Client: A tryptophan on a strand of my target lies at the binding site, among aromatic and acidic neighbours. The target is ribosomal silencing factor RsfS from Natranaerobius: MQDSLQLAKNIAKKLDDKKGKDIVLLKVKDITLIADYFVIVTGTSTTHIQSLAENLISSLKEEDDFSPLHKEGLAEGNWILLDYDSVLVHIFLEDTREFYNLERLWGEAEEITL

My starting design is a helical minibinder of 73 residues: NEEEERKDAIFRDYNRQIDKVVDHADEMLEEVEESGGSEEEIEEGLDKIDKFVDKMTFILGPKYKRLLAKLLQ

A model of the two together, with the target as the first chain:
Amino acid sequence: MQDSLQLAKNIAKKLDDKKGKDIVLLKVKDITLIADYFVIVTGTSTTHIQSLAENLISSLKEEDDFSPLHKEGLAEGNWILLDYDSVLVHIFLEDTREFYNLERLWGEAEEITL
Amino acid sequence: NEEEERKDAIFRDYNRQIDKVVDHADEMLEEVEESGGSEEEIEEGLDKIDKFVDKMTFILGPKYKRLLAKLLQ
């Protein structure tokens, strides 16, 4: 079984390499069964967040033969969600991230320092 | 009986996450209503909240179905 923390850090690194902003890693494994970690990132435009998502998908497929279980919001480009089983990736436009404020929703989660 | 206890824990976690989504939607609703925005801005906020609830519930369902399927195998 893959180490979920290592997967989350790898995802964060790949998003950072493609200029993702304000990357936050939340540990949720002790507060819900749906995942072990959330990775939250901001992109600068619809095109940028779509590129962040597509580059991440391609990279994990090439390196680890690992595809997301679910993808949501890729076409709309406001809030993209990628479900990597133990890690949920949330890619937002800045205003959309501020409005939904998922970090408050899971405010009890430990933030892992990158 | 162990299986039944694990199934109950999965449903309790599901219900807890649904409650969090609803509470968060209520918080966002209060913020939209208190914003002093135009009718148009308020309607946009309400639409975003509806989409949040829809997206979160669509994500939670398959996760819990998969947890239950693993348990019942």

Consultant: Every structure and binding outcome here comes from a prediction model, not from measurement. Mutations are always in the binder, and the partners they touch are the target's.

Client: On the binder's first helix, Glu27 forms a salt bridge with target Arg104. On the second, Lys70 has no steady partner. Tell me if Glu27→Leu/Lys70→Arg compromises binding.

Consultant: No, predicted binding is about the same, so the starting design remains the running best. Leu27 only grazes Arg104, while Arg70 takes over binder Arg66's bridge to target Asp85. The Glu27 bridge looks dispensable.

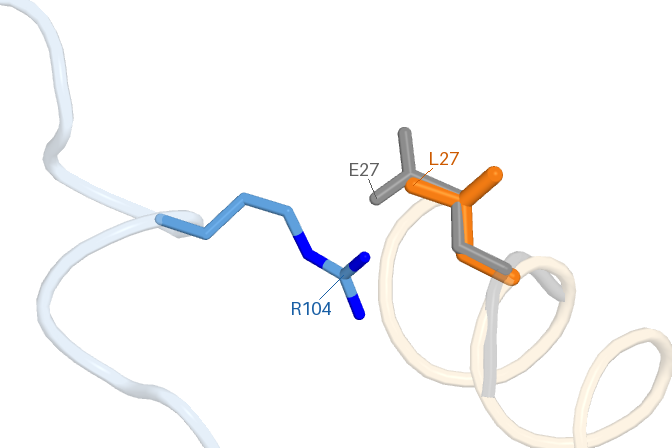
Glu27→Leu beside target Arg104, with the old side chain gray, the new one orange and target residues blue. The close-ups each come from a single predicted structure, whose polar contacts are dashed; the description keeps to bonds found in a majority of the models.

Client: Ala9 grazes target Leu33, and Val32 rests on Phe99. Lys20 lies against Leu105 and Trp106, hydrogen-bonds to the Leu105 backbone and pairs with Glu108. Would Ala9→Val/Lys20→Glu/Val32→Lys hurt how this binder sticks?

Consultant: Yes, it's predicted to hurt. Val9 stays marginal, Glu20 merely brushes Leu105, and Lys32 leaves Phe99. Reversing the charge near Glu108 and putting a charge into a hydrophobic contact may both contribute.

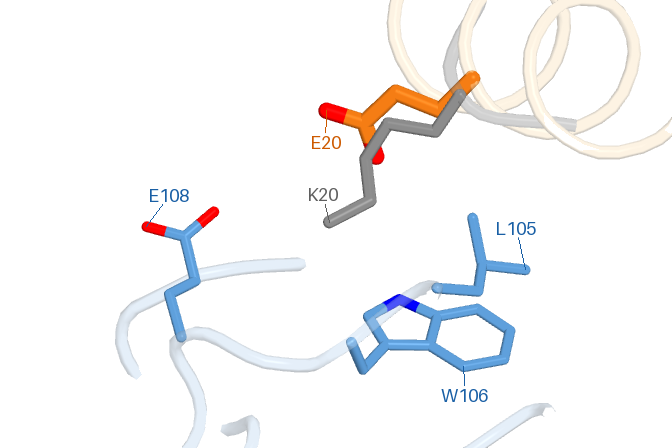
Lys20→Glu with target Leu105, Trp106 and Glu108.

Client: Ile10 hardly reaches target Leu33. His24 bonds to the Tyr100 backbone and touches Asn101, Arg104 and Leu105. Lys63 pairs with Asp83 and bonds to the Ile34 and Asp85 backbones. What would you expect from Ile10→Tyr/His24→Val/Lys63→Met?

Consultant: Expect much weaker binding. Tyr10 settles on Leu33, but Val24 keeps only Leu105, and several binder contacts around target Phe99 disappear. Met63 trades its polar bonds for packing against Ile34, Leu81 and Leu88. The added hydrophobic contact probably cannot replace the lost bonds.

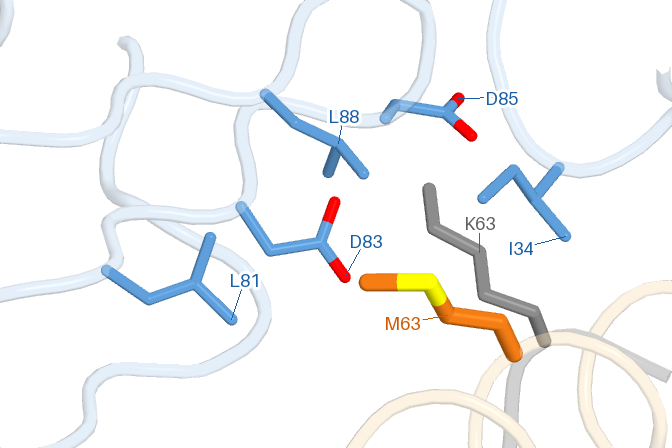
Lys63→Met among target Ile34, Leu81, Asp83, Asp85 and Leu88.

Client: Asp13 sits against the target's loop, hydrogen-bonding to Thr32 and the Leu33 backbone, while Ile59 touches Leu81. Does Asp13→Ser/Ile59→Val compromise binding relative to the running best?

Consultant: Yes, in the prediction it does. Ser13 still touches Leu33 and Val59 still meets Leu81, but those hydrogen bonds go, and binder Tyr64 leaves Ile34. Serine may be too short to secure the loop.

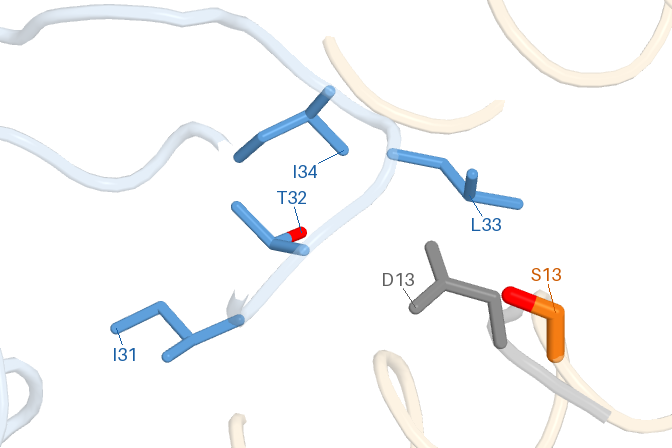
Asp13→Ser beside target Ile31, Thr32, Leu33 and Ile34.

Client: Lys20 pairs with target Glu108, and Arg66 with Asp85. Does the Lys20→Ile/Arg66→Trp candidate lose affinity?

Consultant: Yes, the predicted loss is large. Ile20 retains only Leu105, and Trp66 scarcely meets Asp85. Both acids lose a positive partner, which hydrophobic bulk apparently cannot replace.

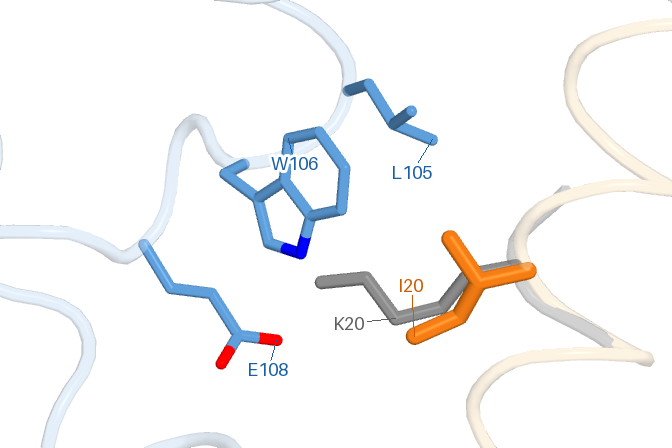
Lys20→Ile with target Leu105, Trp106 and Glu108.

Client: Glu31 bridges to target Arg104, and Ile49 leans on Phe99. Is Glu31→Lys/Ile49→Met worth pursuing for binding?

Consultant: No, it's predicted to bind worse. Lys31 puts a positive charge near Arg104, and Met49 loses hold of Phe99. Repulsion, lost packing or both could outweigh a new hydrogen bond from binder Gln17 to target Trp106.

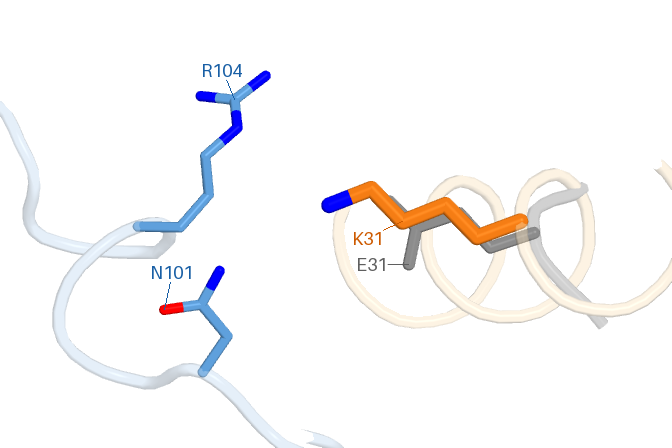
Glu31→Lys near target Asn101 and Arg104.

Client: His24 bonds to the backbone of target Tyr100, Gly45 skims Phe99, and Ile49 rests against that ring. Tell me if His24→Lys/Gly45→Asn/Ile49→Pro compromises binding.

Consultant: Yes, modelled binding is compromised. Lys24 bonds to the Phe99 and Tyr100 backbones, but neither Asn45 nor Pro49 holds a contact, and binder Glu31 loses Arg104. Proline, lacking a backbone amide hydrogen, may also disturb the second helix.

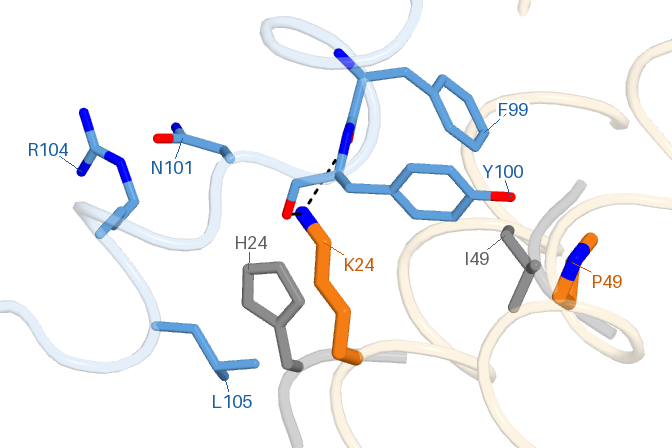
His24→Lys/Ile49→Pro with target Phe99, Tyr100, Asn101, Arg104 and Leu105.

Client: Met28 lies on target Phe99 and Tyr100, Glu31 pairs with Arg104, and Pro62 touches His70. Would Met28→Glu/Glu31→Lys/Pro62→Gln hurt how the binder sticks?

Consultant: No real effect is predicted, and the running best stands. Glu28 only brushes Phe99, Lys31 has no steady partner, and Gln62 keeps His70. New bridges from binder Lys63 and Lys70 to target Asp85 may offset the losses.

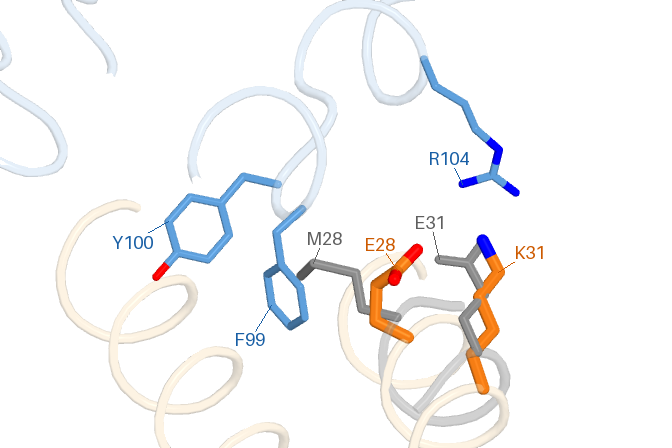
Met28→Glu/Glu31→Lys near target Phe99, Tyr100 and Arg104.

Client: His24 bonds to the target's Tyr100 backbone, Met28 covers Phe99 and Tyr100, and Ile49 also meets Phe99. What would you expect from His24→Tyr/Met28→Ile/Ile49→Tyr?

Consultant: Expect far weaker binding. Tyr24 bonds to the Tyr100 and Asn101 backbones, but Ile28 loses Tyr100, and Tyr49 finds no lasting contact. The aromatic patch may be sensitive to shape, so that simply staying hydrophobic is insufficient.

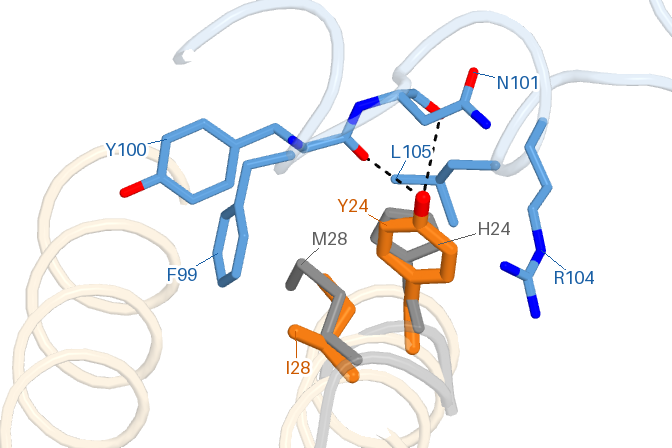
His24→Tyr/Met28→Ile with target Phe99, Tyr100, Asn101, Arg104 and Leu105.

Client: Ala9 grazes target Leu33. Lys48 lies along Phe99 and Tyr100, its backbone bonding to the latter. Phe52 nestles among Trp79, the strand tryptophan, and Tyr100 and Leu105. Does Ala9→Ile/Lys48→Glu/Phe52→Tyr compromise binding relative to the running best?

Consultant: Yes, severely, according to the prediction. The binder gets no reliable placement, so there are no new contacts to interpret. A hydroxyl in the hydrophobic pocket or an acid against the rings might be responsible, but that is conjecture.

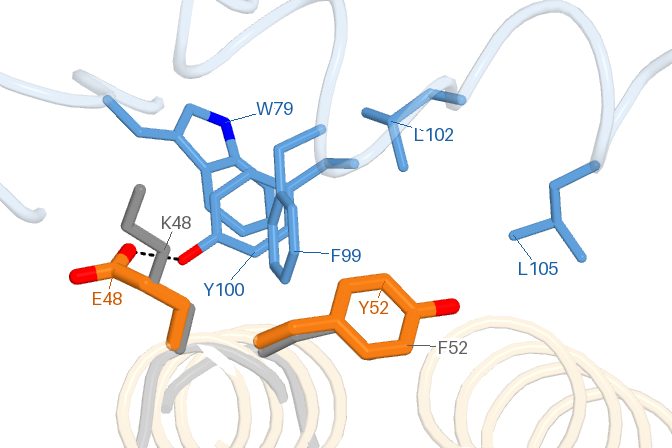
Lys48→Glu/Phe52→Tyr with target Trp79, Phe99, Tyr100, Leu102 and Leu105.

Client: His24 touches target Asn101, Arg104 and Leu105, while Tyr64 and Leu67 cover Ile34 and Leu33, respectively. Does His24→Tyr/Tyr64→Leu/Leu67→Val lose affinity?

Consultant: Yes, computed affinity falls. Tyr24 again bonds to the Tyr100 and Asn101 backbones, but binder Met28 loses Tyr100, Leu64 disengages, and Val67 hardly reaches Leu33. The smaller side chains probably leave the target's hydrophobic loop poorly covered.

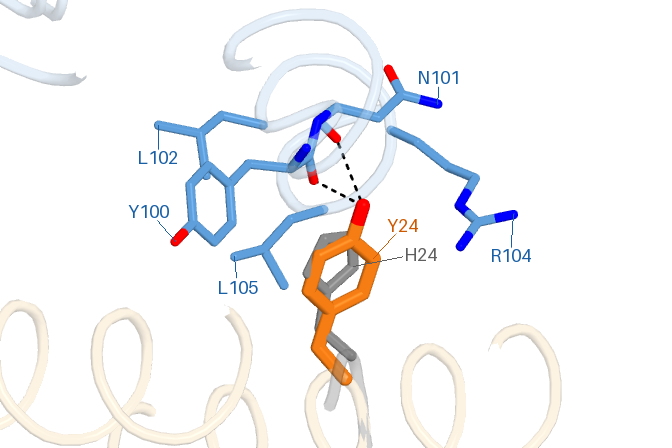
His24→Tyr among target Tyr100, Asn101, Leu102, Arg104 and Leu105.

Client: Lys20 pairs with target Glu108. Lys55 lies against Glu72 and Trp79 and bonds to the Trp79 backbone. Is Lys20→Arg/Lys55→Glu worth pursuing?

Consultant: No, it's expected to bind worse. Arg20 reproduces lysine's contacts. Glu55 still touches Trp79, but loses the hydrogen bond and brings negative charge near Glu72, making it the likelier cause. Binder Arg66 also loses its bridge to Asp85.

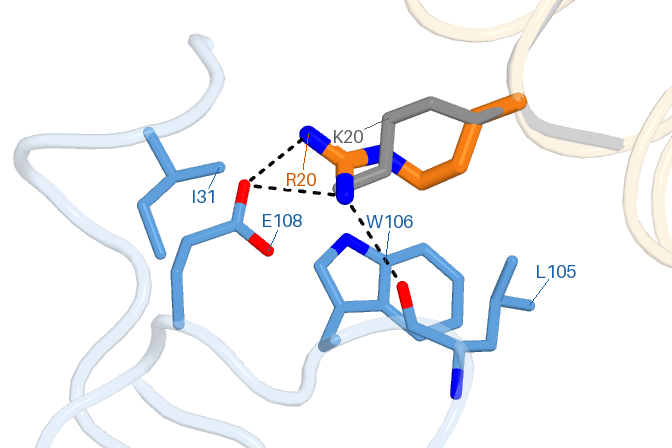
Lys20→Arg with target Ile31, Leu105, Trp106 and Glu108.

Client: Arg66 bridges to target Asp85, and Leu67 rests on Leu33. Tell me if Arg66→Thr/Leu67→Tyr compromises binding.

Consultant: Yes, predicted binding suffers. Tyr67 keeps Leu33 and bonds to its backbone, and binder Ile10 and Tyr64 also close in on Leu33. Thr66 has no steady partner, though, and losing the Asp85 bridge plausibly outweighs those gains.

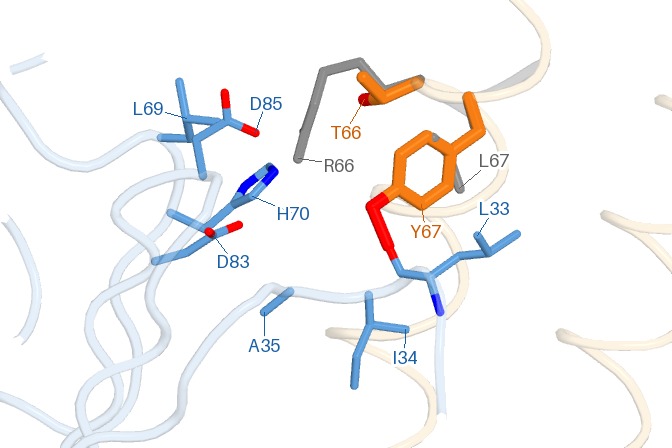
Arg66→Thr/Leu67→Tyr near target Leu33, Ile34, Leu69, Asp83 and Asp85.

Client: Lys20 pairs with target Glu108, while Lys63 holds Asp83 and the Ile34 and Asp85 backbones. Would Lys20→Arg/Lys63→His hurt how the binder sticks?

Consultant: Yes, it's predicted to hurt. Arg20 again preserves its contacts. His63 hydrogen-bonds to Asp83 and the Ile34 backbone, but loses the salt bridge and the Asp85 backbone bond. Its mostly neutral ring probably suits this acidic spot less well, although Arg20, never seen alone, could share the blame.

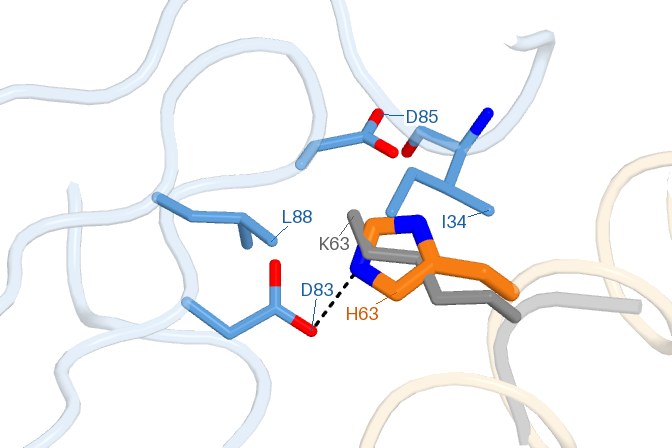
Lys63→His among target Ile34, Asp83, Asp85 and Leu88.

Client: Still in the starting design, His24 bonds to the target's Tyr100 backbone, Lys48 lies along Phe99 and Tyr100, and Pro62 touches His70. What would you expect from His24→Tyr/Lys48→Met/Pro62→Ile?

Consultant: Expect much stronger binding; this candidate becomes the running best, and all three mutations carry forward. Tyr24 packs against Tyr100 and adds hydrogen bonds to Arg104 and the Asn101 backbone, though binder Glu27 loses its bridge. Met48 keeps lysine's contacts and adds Thr96, while Ile62 retains His70.

Methionine plausibly offers lysine's reach without a charge against the rings, and replacing proline may steady the helix. No single mutation can take the credit, and Tyr24 also appears in two losing candidates.

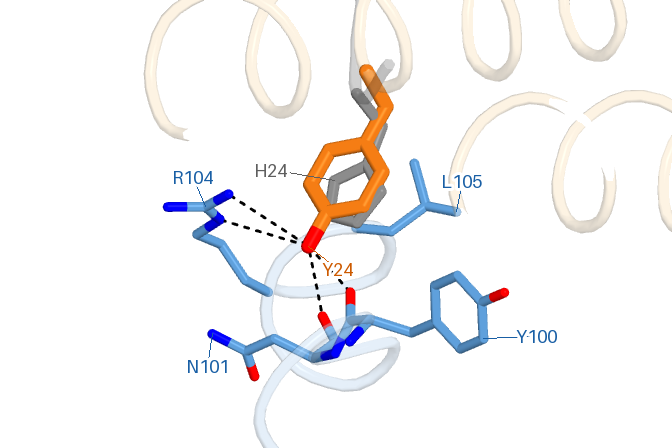
His24→Tyr with target Tyr100, Asn101, Arg104 and Leu105.

Client: Now Met48 touches target Thr96, Phe99 and Tyr100, and Phe58 rests on Glu72. Does Met48→Leu/Phe58→Pro compromise binding relative to the running best?

Consultant: Yes, modelled binding weakens. Leu48 keeps both rings but misses Thr96, and Pro58 has no steady contact. Shorter reach, lost packing and a proline within the helix could each contribute.

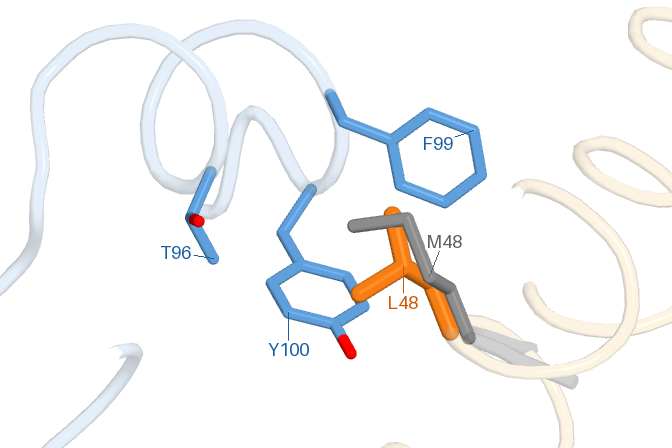
Met48→Leu beside target Thr96, Phe99 and Tyr100.

Client: Lys51 skims target Tyr100, Lys55 lies on Trp79 and bonds to its backbone, and Ile59 meets Leu81. Does Lys51→Tyr/Lys55→His/Ile59→Ala lose affinity?

Consultant: Yes, predicted affinity drops. Tyr51 reaches Trp79, and His55 touches Glu72 and Trp79, but the backbone bond disappears and Ala59 scarcely reaches Leu81. Extra aromatic contact apparently fails to repay those losses.

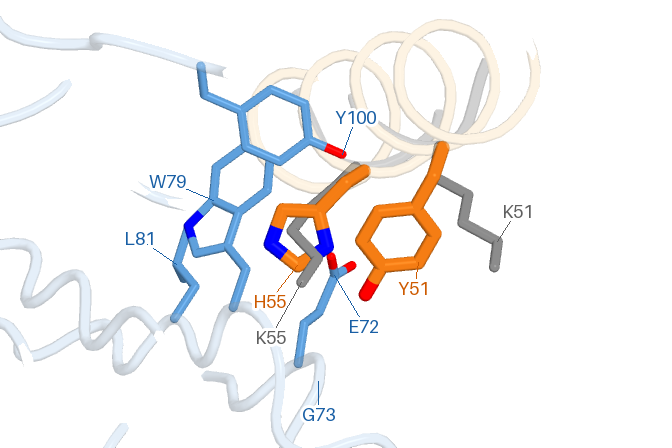
Lys51→Tyr/Lys55→His with target Glu72, Gly73, Trp79, Leu81 and Tyr100.

Client: In the running best, Ile59 sits against target Leu81, and Lys70 pairs with Asp85. Is Ile59→Glu/Lys70→Arg worth pursuing?

Consultant: Yes, it's predicted to bind better, and both mutations join the running best. Glu59 keeps Leu81 and also touches Asp83, despite their like charges, while Arg70 preserves the Asp85 bridge. These contacts don't readily explain the gain. Binder Lys63 may temper the repulsion, or arginine may make the better bridge.

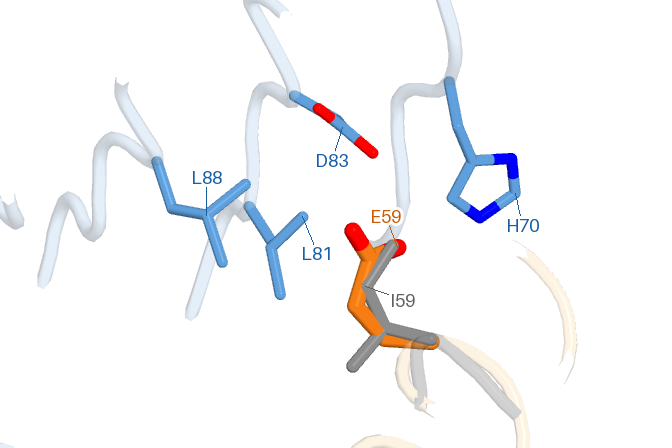
Ile59→Glu among target His70, Leu81, Asp83 and Leu88.

Client: Arg12 has no steady partner, Lys55 touches target Glu72 and Trp79 and bonds to the Trp79 backbone, and Leu60 covers Ile34. Tell me if Arg12→Glu/Lys55→Met/Leu60→Ile compromises binding.

Consultant: Yes, computed binding is compromised. Glu12 stays unengaged, Met55 keeps the packing without the hydrogen bond, and Ile60 leaves Ile34. Those losses probably outweigh new contacts from binder Phe52 to target Leu102 and binder Glu59 to target Leu88.

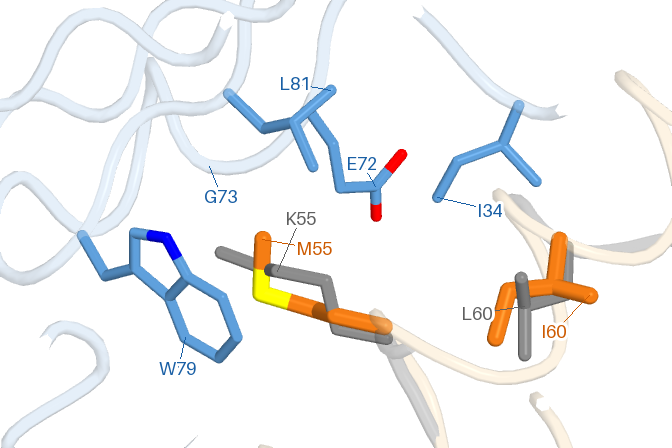
Lys55→Met/Leu60→Ile with target Ile34, Glu72, Gly73, Trp79 and Leu81.

Client: Which design comes out best overall?

Consultant: The one carrying His24→Tyr/Lys48→Met/Ile59→Glu/Pro62→Ile/Lys70→Arg. It has a confidently modelled interface and is predicted to bind far better than the start: NEEEERKDAIFRDYNRQIDKVVDYADEMLEEVEESGGSEEEIEEGLDMIDKFVDKMTFELGIKYKRLLARLLQ

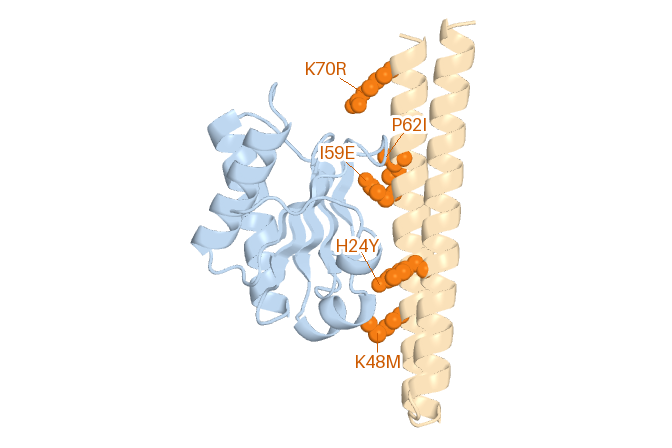
The final complex, with the target pale blue, the binder pale orange and side chains that differ from the start as orange spheres.

Client: So what does this target want from a binder?

Consultant: The predictions favor well-fitted hydrophobic side chains over target Trp79, Phe99, Tyr100 and Trp106, supplied by binder Met28, Val32, Met48, Ile49, Phe52 and Met56. At that patch's edge, binder Tyr24 combines packing with hydrogen bonds. Along the target's loop from Thr32 to Ile34, they favor hydrogen bonds from binder Asp13 and cover from Leu60, Tyr64 and Leu67.

They also favor positive charges facing the target's acids: binder Lys20 at Glu108, Lys55 near Glu72, Lys63 at Asp83 and Arg70 at Asp85. Lys55 and Lys63 bond to target backbone as well. Binder Glu59 near target Asp83 is the exception to charge matching, and notably keeps its contact with Leu81.

Because the mutations come in groups, each preference is an inference. With that caution, the predictions favor leaving those three lysines in place, and avoiding new prolines in the second helix, smaller side chains against the loop, and substitutions that pull binder position 49 away from target Phe99.